A tyrosine on a short helix, flanked by a lysine and a glutamate, marked this site on a nuclear transport factor 2 family protein from Actinomycetes. The binder was a nanobody of 116 residues. All structures and changes in binding described here were predicted by computer, with nothing measured at the bench.

Target: MAVEDNALIKLLRLGHMRFEHAKYERLAEGIDENVVWHTPGDHPLSGTIVGLDAVFEWLRKSAEVTDGTFRAEIHNIATDDSLAAVVSTYRGERKGMTLVMPGVQTFRFDPVSNKVVEARIWVYDDVFVNKFWSA

Starting nanobody: EVQLVESGGGLVQAGGSLGLSCSASGLSVDSLLIGWYRQAPGKQREFVARIISESNIKYADTVKGRFTISRDNAKNTVYLQMNSLKPEDTAVYYCSSLTASLRLYWGQGTLVTVSS

Numbering runs sequentially along each chain, without an antibody scheme. In the starting model, the target's Y24 and F56 met the binder's L33 in CDR1 and I52 in CDR2. CDR3 lay against the target's L59, R60 and F70, while the binder's R50 paired with target D53.

The first round, D30E/I52F, gave much weaker computed binding. In CDR1, E30 kept the salt bridge to target K23 but brought its charge close to target E25. F52 still touched the target's Y24 and F56 but lost E25. Charge repulsion or the bulkier ring could have been responsible, and the starting sequence remained the working design.

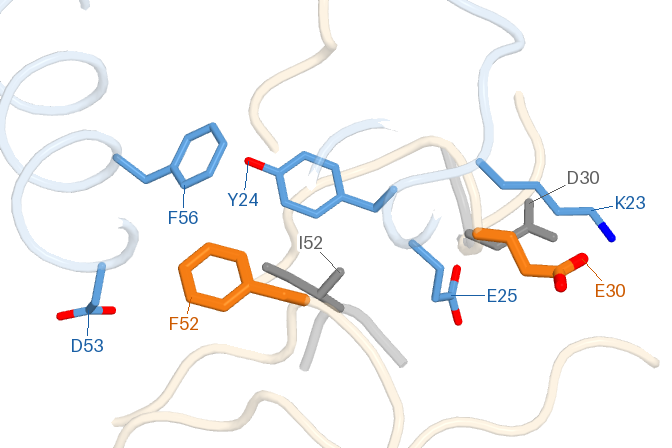
D30E/I52F near target K23, Y24, E25 and F56, with old side chains gray, new ones orange and target residues blue. The close-ups each come from a single predicted structure, whose polar contacts are dashed; a bond that most other predictions lack is treated as absent in the text.

Carrying L32N/N56Y/L102F, the binder was predicted to attach more firmly. Position 32 in CDR1 only grazed target Y24 either way. In CDR2, N56 had hardly reached target A28, whereas tyrosine packed against both A28 and L52. In CDR3, F102 kept the leucine's contacts with target L59 and F70 and added S62, A63 and G68. The two rings plausibly buried more surface, outweighing the loss of D30's salt bridge, though neither was tested alone. All three substitutions were carried forward.

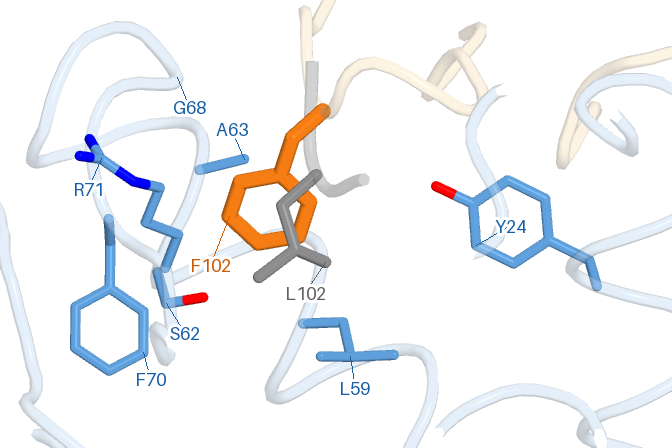
L102F among target L59, S62, A63, G68 and F70.

The binder bearing R50K/F102V/L104F fell far short of the working design in the prediction. No reliable pose emerged, so the new contacts could not be read. R50 had lain against target F56 and paired with E57, and L104 in CDR3 had packed on target R60 and E64. Valine was probably too small to replace F102, but any of the three changes could have mattered.

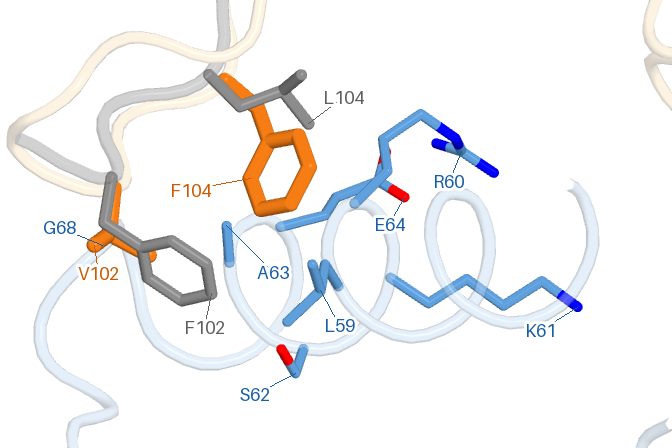
F102V/L104F laid onto the earlier design's pose, beside target L59, R60, A63 and E64.

Next came S31Y/L33N, modelled as a far looser binder. Again the complex could not be placed with confidence. S31 in CDR1 had rested on target H21, and L33 on the target's Y24 and F56. A polar amide would be a poor partner for those two rings, although the bulk added at 31 may also have hurt.

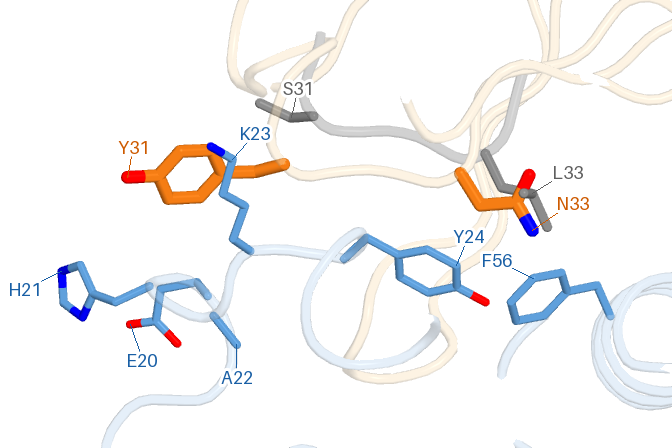
S31Y/L33N near target H21, Y24 and F56.

Predicted affinity after K58R/A100G turned out higher. In CDR2, arginine kept the lysine's salt bridge to target E33 and its packing on D53. In CDR3, glycine gave up the alanine's packing on target E20 and K23 but retained a backbone hydrogen bond to K23. The binder's Y56 also gained a hydrogen bond to target D53. These small shifts did not clearly explain the gain, and both substitutions entered the working design.

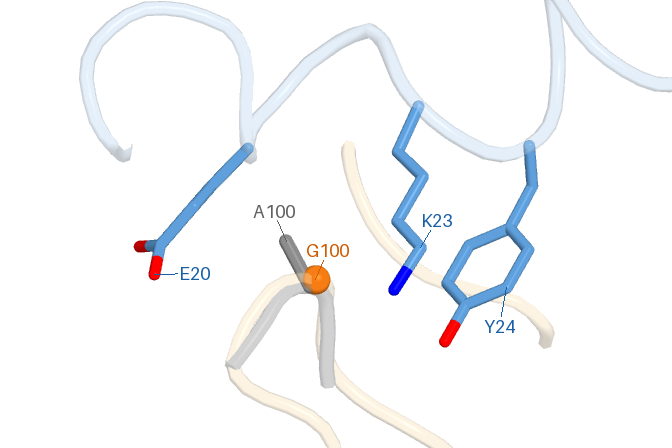
A100G beside target E20, K23 and Y24.

For D30S/S31D, computed binding was much weaker. Position 30 made only glancing contact before and after, while D31 left target H21 to form a salt bridge with K23. Elsewhere, the binder's R50 lost its packing on target F56 and approached the like charge of R60, and Y56 lost its hydrogen bond. The new ion pair seemed to come at the expense of the fit elsewhere.

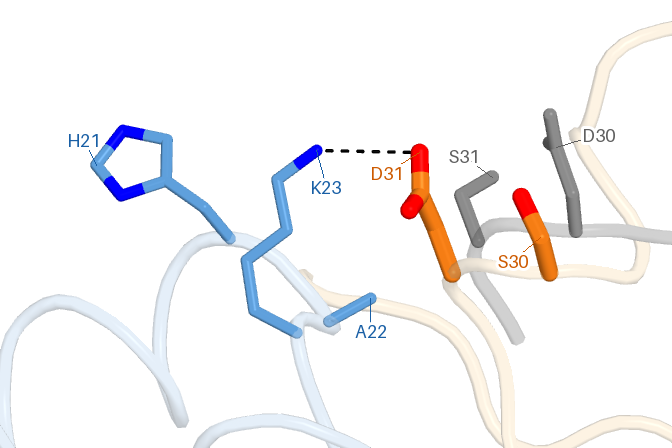
D30S/S31D near target H21, A22 and K23.

With V29I/S31D, the binder was expected to hold less firmly. Neither residue at 29 in CDR1 made steady contact. D31 again traded target H21 for K23, the binder's R50 again came off target F56, and G100 lost its backbone hydrogen bond.

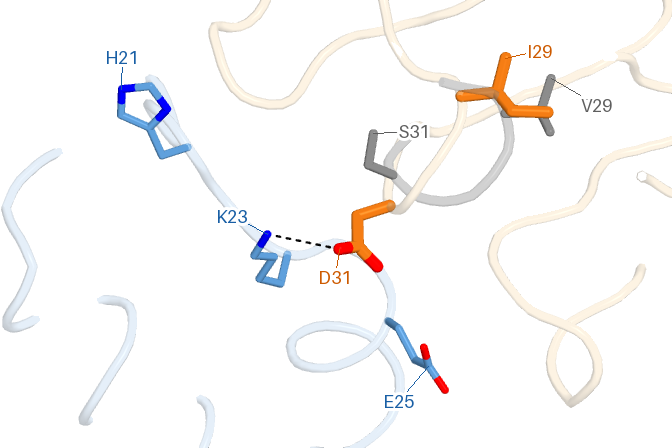
V29I/S31D near target H21, K23 and E25.

The L33E/I52L/Y56F variant badly underperformed the working design in the model. The binder's new glutamate abandoned the target's Y24 and F56 for a salt bridge with R60, probably a poor exchange for nonpolar packing. Leucine at 52 kept the isoleucine's partners. Phenylalanine at 56, lacking the hydroxyl, lost the hydrogen bond to target D53, along with contact with target F56.

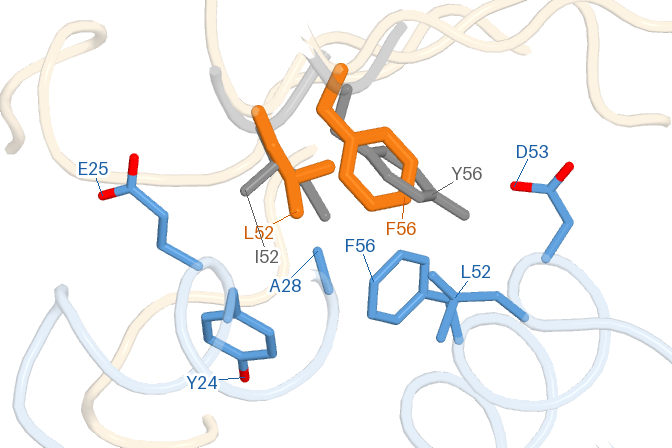
I52L/Y56F among target Y24, A28, L52, D53 and F56.

The following round tested I52F/G100R/F102T and produced a far looser predicted binder. There was no trustworthy pose to inspect. Threonine could hardly have covered target L59, A63, G68 and F70 as F102 had, and the other two substitutions added bulk close to the target's K23 and Y24. Their separate effects remained unknown.

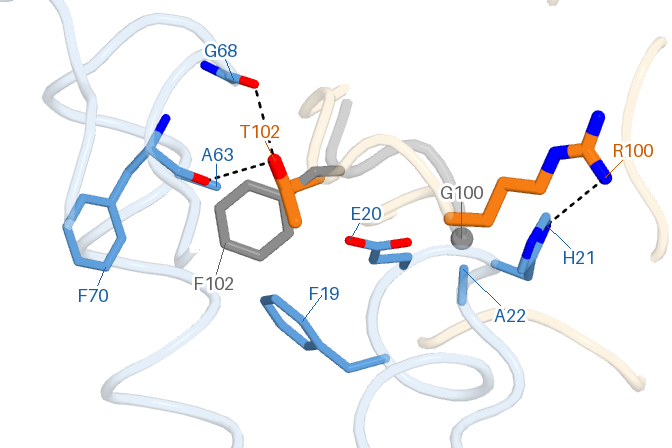
G100R/F102T near target F19, E20, A63, G68 and F70.

Following S28T/S31D, predicted affinity was lower. Position 28 in CDR1 had no lasting contact in either form. D31 once more paired with target K23, and once more R50 lost target F56. That recurring pattern pointed toward the aspartate in this background, though it never appeared alone.

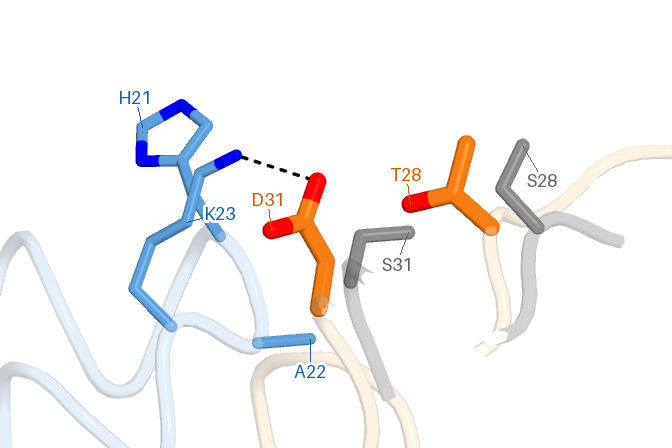
S28T/S31D near target H21, A22 and K23.

The calculation for R58Y/G100S gave tighter binding. Y58 replaced the salt bridge to target E33 with a hydrogen bond and packed against both E33 and D53. S100 lost the backbone hydrogen bond to target K23 and only brushed the surface. The binder's S53 gained a hydrogen bond to target E25, and R50 one to the backbone of D53, although Y56 lost its own. A ring at 58 may have seated CDR2 better than a flexible cation did. This became the working design.

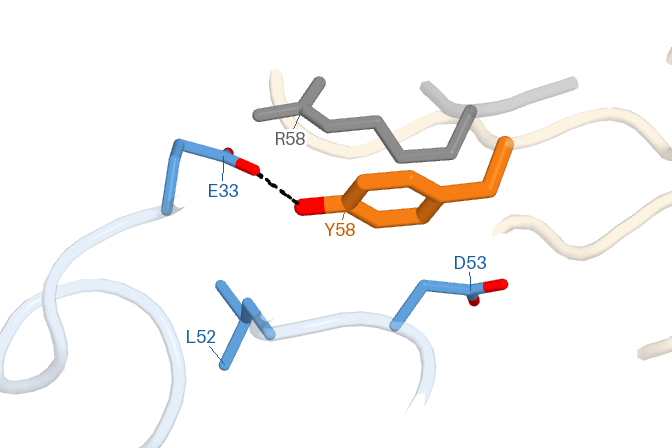
R58Y beside target E33, L52 and D53.

Carrying S31D/I34M/S100G, the binder was predicted to attach about as firmly as before. This time D31 formed no salt bridge, leaving target H21 and merely grazing Y24, as G100 also did. Position 34 in CDR1 had no steady contact with either side chain. The working design stayed as it was.

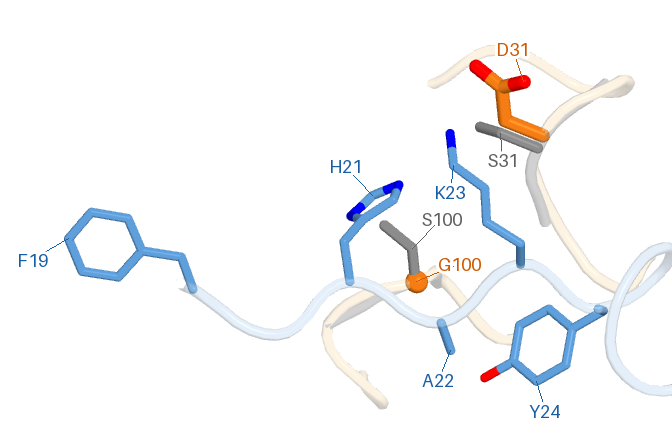
S31D/S100G, from the variant with I34M, near target F19, H21, K23 and Y24.

The binder bearing only S31D/S100G also performed like the working design in the prediction. Both positions made the same faint contacts as in the previous round, so I34M had evidently mattered little. Since glycine could return to 100 in this pair without apparent cost, Y58 was the likelier source of the earlier gain.

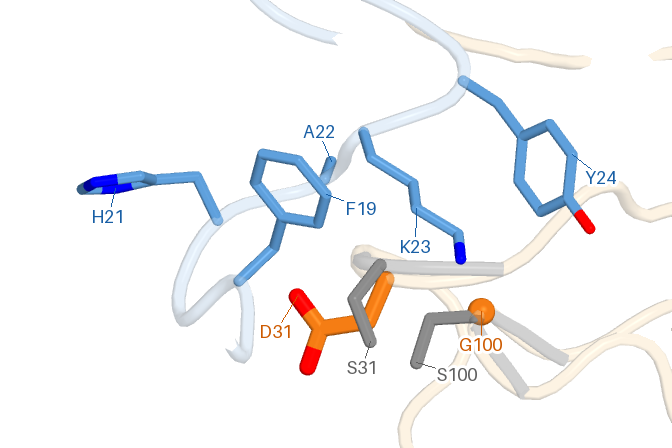
S31D/S100G near target F19, H21, K23 and Y24.

Then came N32F/Y56L, a much looser binder by computation. F32 lost even the asparagine's slight touch on target Y24. Y56 had spanned target E25, A28, E29 and L52, but leucine reached only L52. The binder's I52 also came off target Y24 and E25, and S53 lost its hydrogen bond, suggesting that the tyrosine had helped hold the whole loop in place.

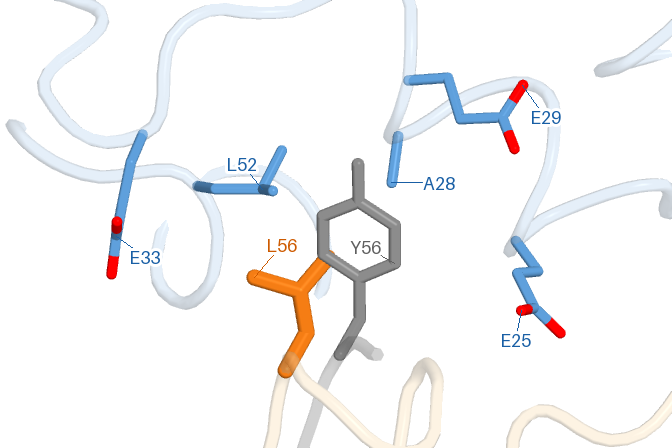
Y56L near target E25, A28, E29 and L52.

Predicted affinity with Y58R/L104W dropped sharply. The model found no convincing pose. Arginine at 58 had been compatible with a defined complex earlier, so suspicion fell on the tryptophan, which may have been too large for the leucine's place against target R60 and E64.

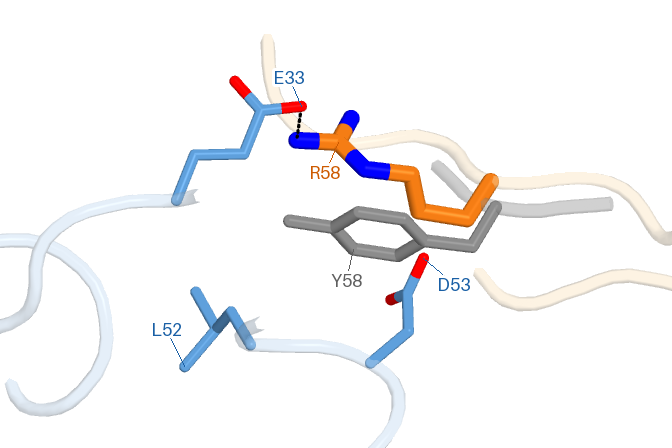
Y58R beside target E33, L52 and D53.

For Y56W/F102W, computed binding was far weaker. W56 gained a hydrogen bond to target E33 but lost L52, while W102 kept the phenylalanine's partners. The binder's L98 in CDR3 lost target L59, and S53 its hydrogen bond to E25. The larger rings may have displaced their neighbours.

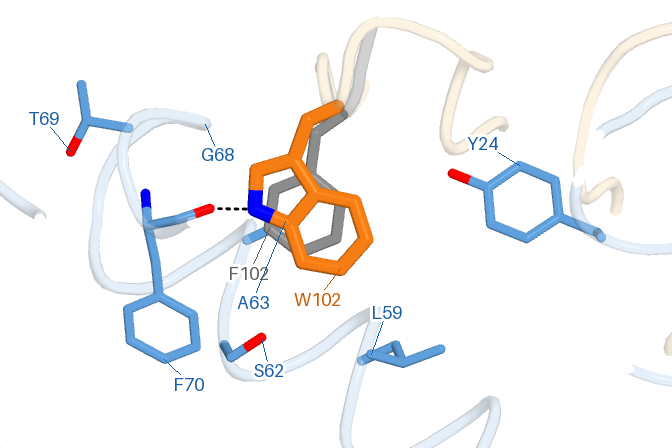
F102W among target L59, A63, G68 and F70.

With I52L/L98M, the binder was expected to attach much less firmly. Leucine at 52 retained the target's Y24, E25 and F56, and M98 added target R60 to the leucine's Y24 and L59. The contacts did not account for the loss, though side-chain shape may have mattered.

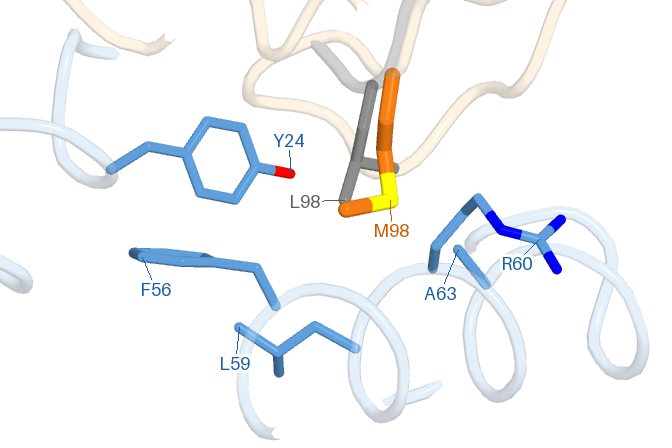
L98M among target Y24, F56, L59 and R60.

The L98I/F102W variant fell well behind the working design in the model. I98 exchanged target Y24 and L59 for R60, W102 lost target A63 and F70, and the binder's L104 came off R60. Branching near the backbone at 98 and extra bulk at 102 probably unsettled CDR3 on this nonpolar patch.

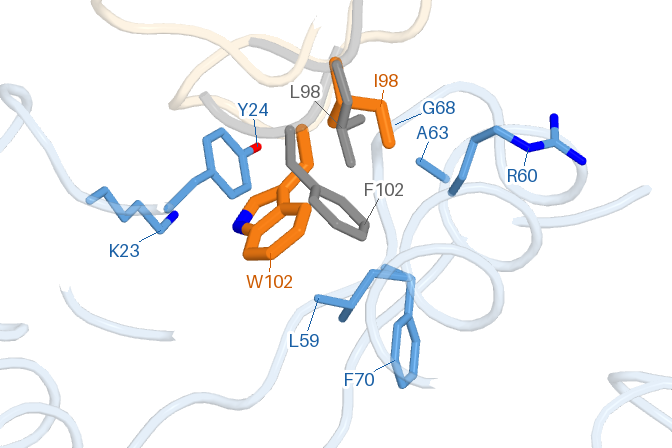
L98I/F102W near target Y24, L59, R60, A63 and F70.

The best design overall was the one reached with R58Y/G100S, differing from the start by L32N/N56Y/K58Y/A100S/L102F. It had a confidently modelled interface and was predicted to bind far better than the starting nanobody.

Final nanobody: EVQLVESGGGLVQAGGSLGLSCSASGLSVDSNLIGWYRQAPGKQREFVARIISESYIYYADTVKGRFTISRDNAKNTVYLQMNSLKPEDTAVYYCSSLTSSFRLYWGQGTLVTVSS

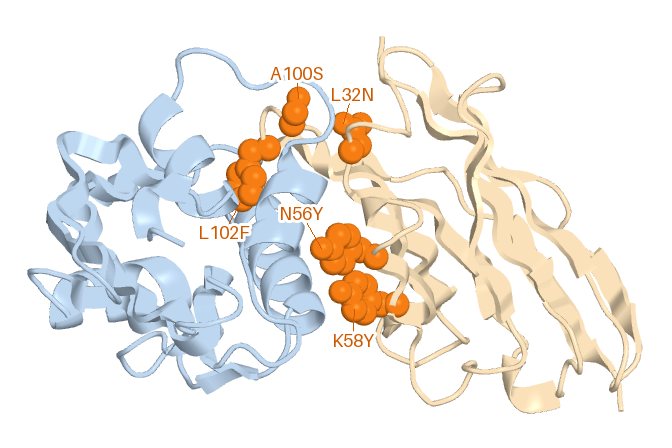
The whole final complex, with the target pale blue, the binder pale orange and side chains that differ from the start as orange spheres.

For this target, the predictions favored a closely fitted aliphatic core, with the binder's L33, I52 and L98 around the target's Y24, F56 and L59. Beside it they favored phenylalanine at 102 against target L59, A63, G68 and F70, and leucine at 104 against R60 and E64. In CDR2, the preferred arrangement had tyrosine at 56 across target E25, A28, E29 and L52, and tyrosine at 58 on E33 and D53. Polar support came from the binder's R50 pairing with target D53 and E57, and from hydrogen bonds of S53 to target E25, framework Y37 to E57 and R60, and the T99 backbone to Y24. Small residues suited 31 and 100.

The predictions disfavored variants with polar residues at 33, a reshaped side chain at 52 or 98, anything tried in place of Y56 or F102, or an aromatic at 104. New salt bridges did not make up for lost packing. Because substitutions always came in groups, these preferences are inferences from combinations.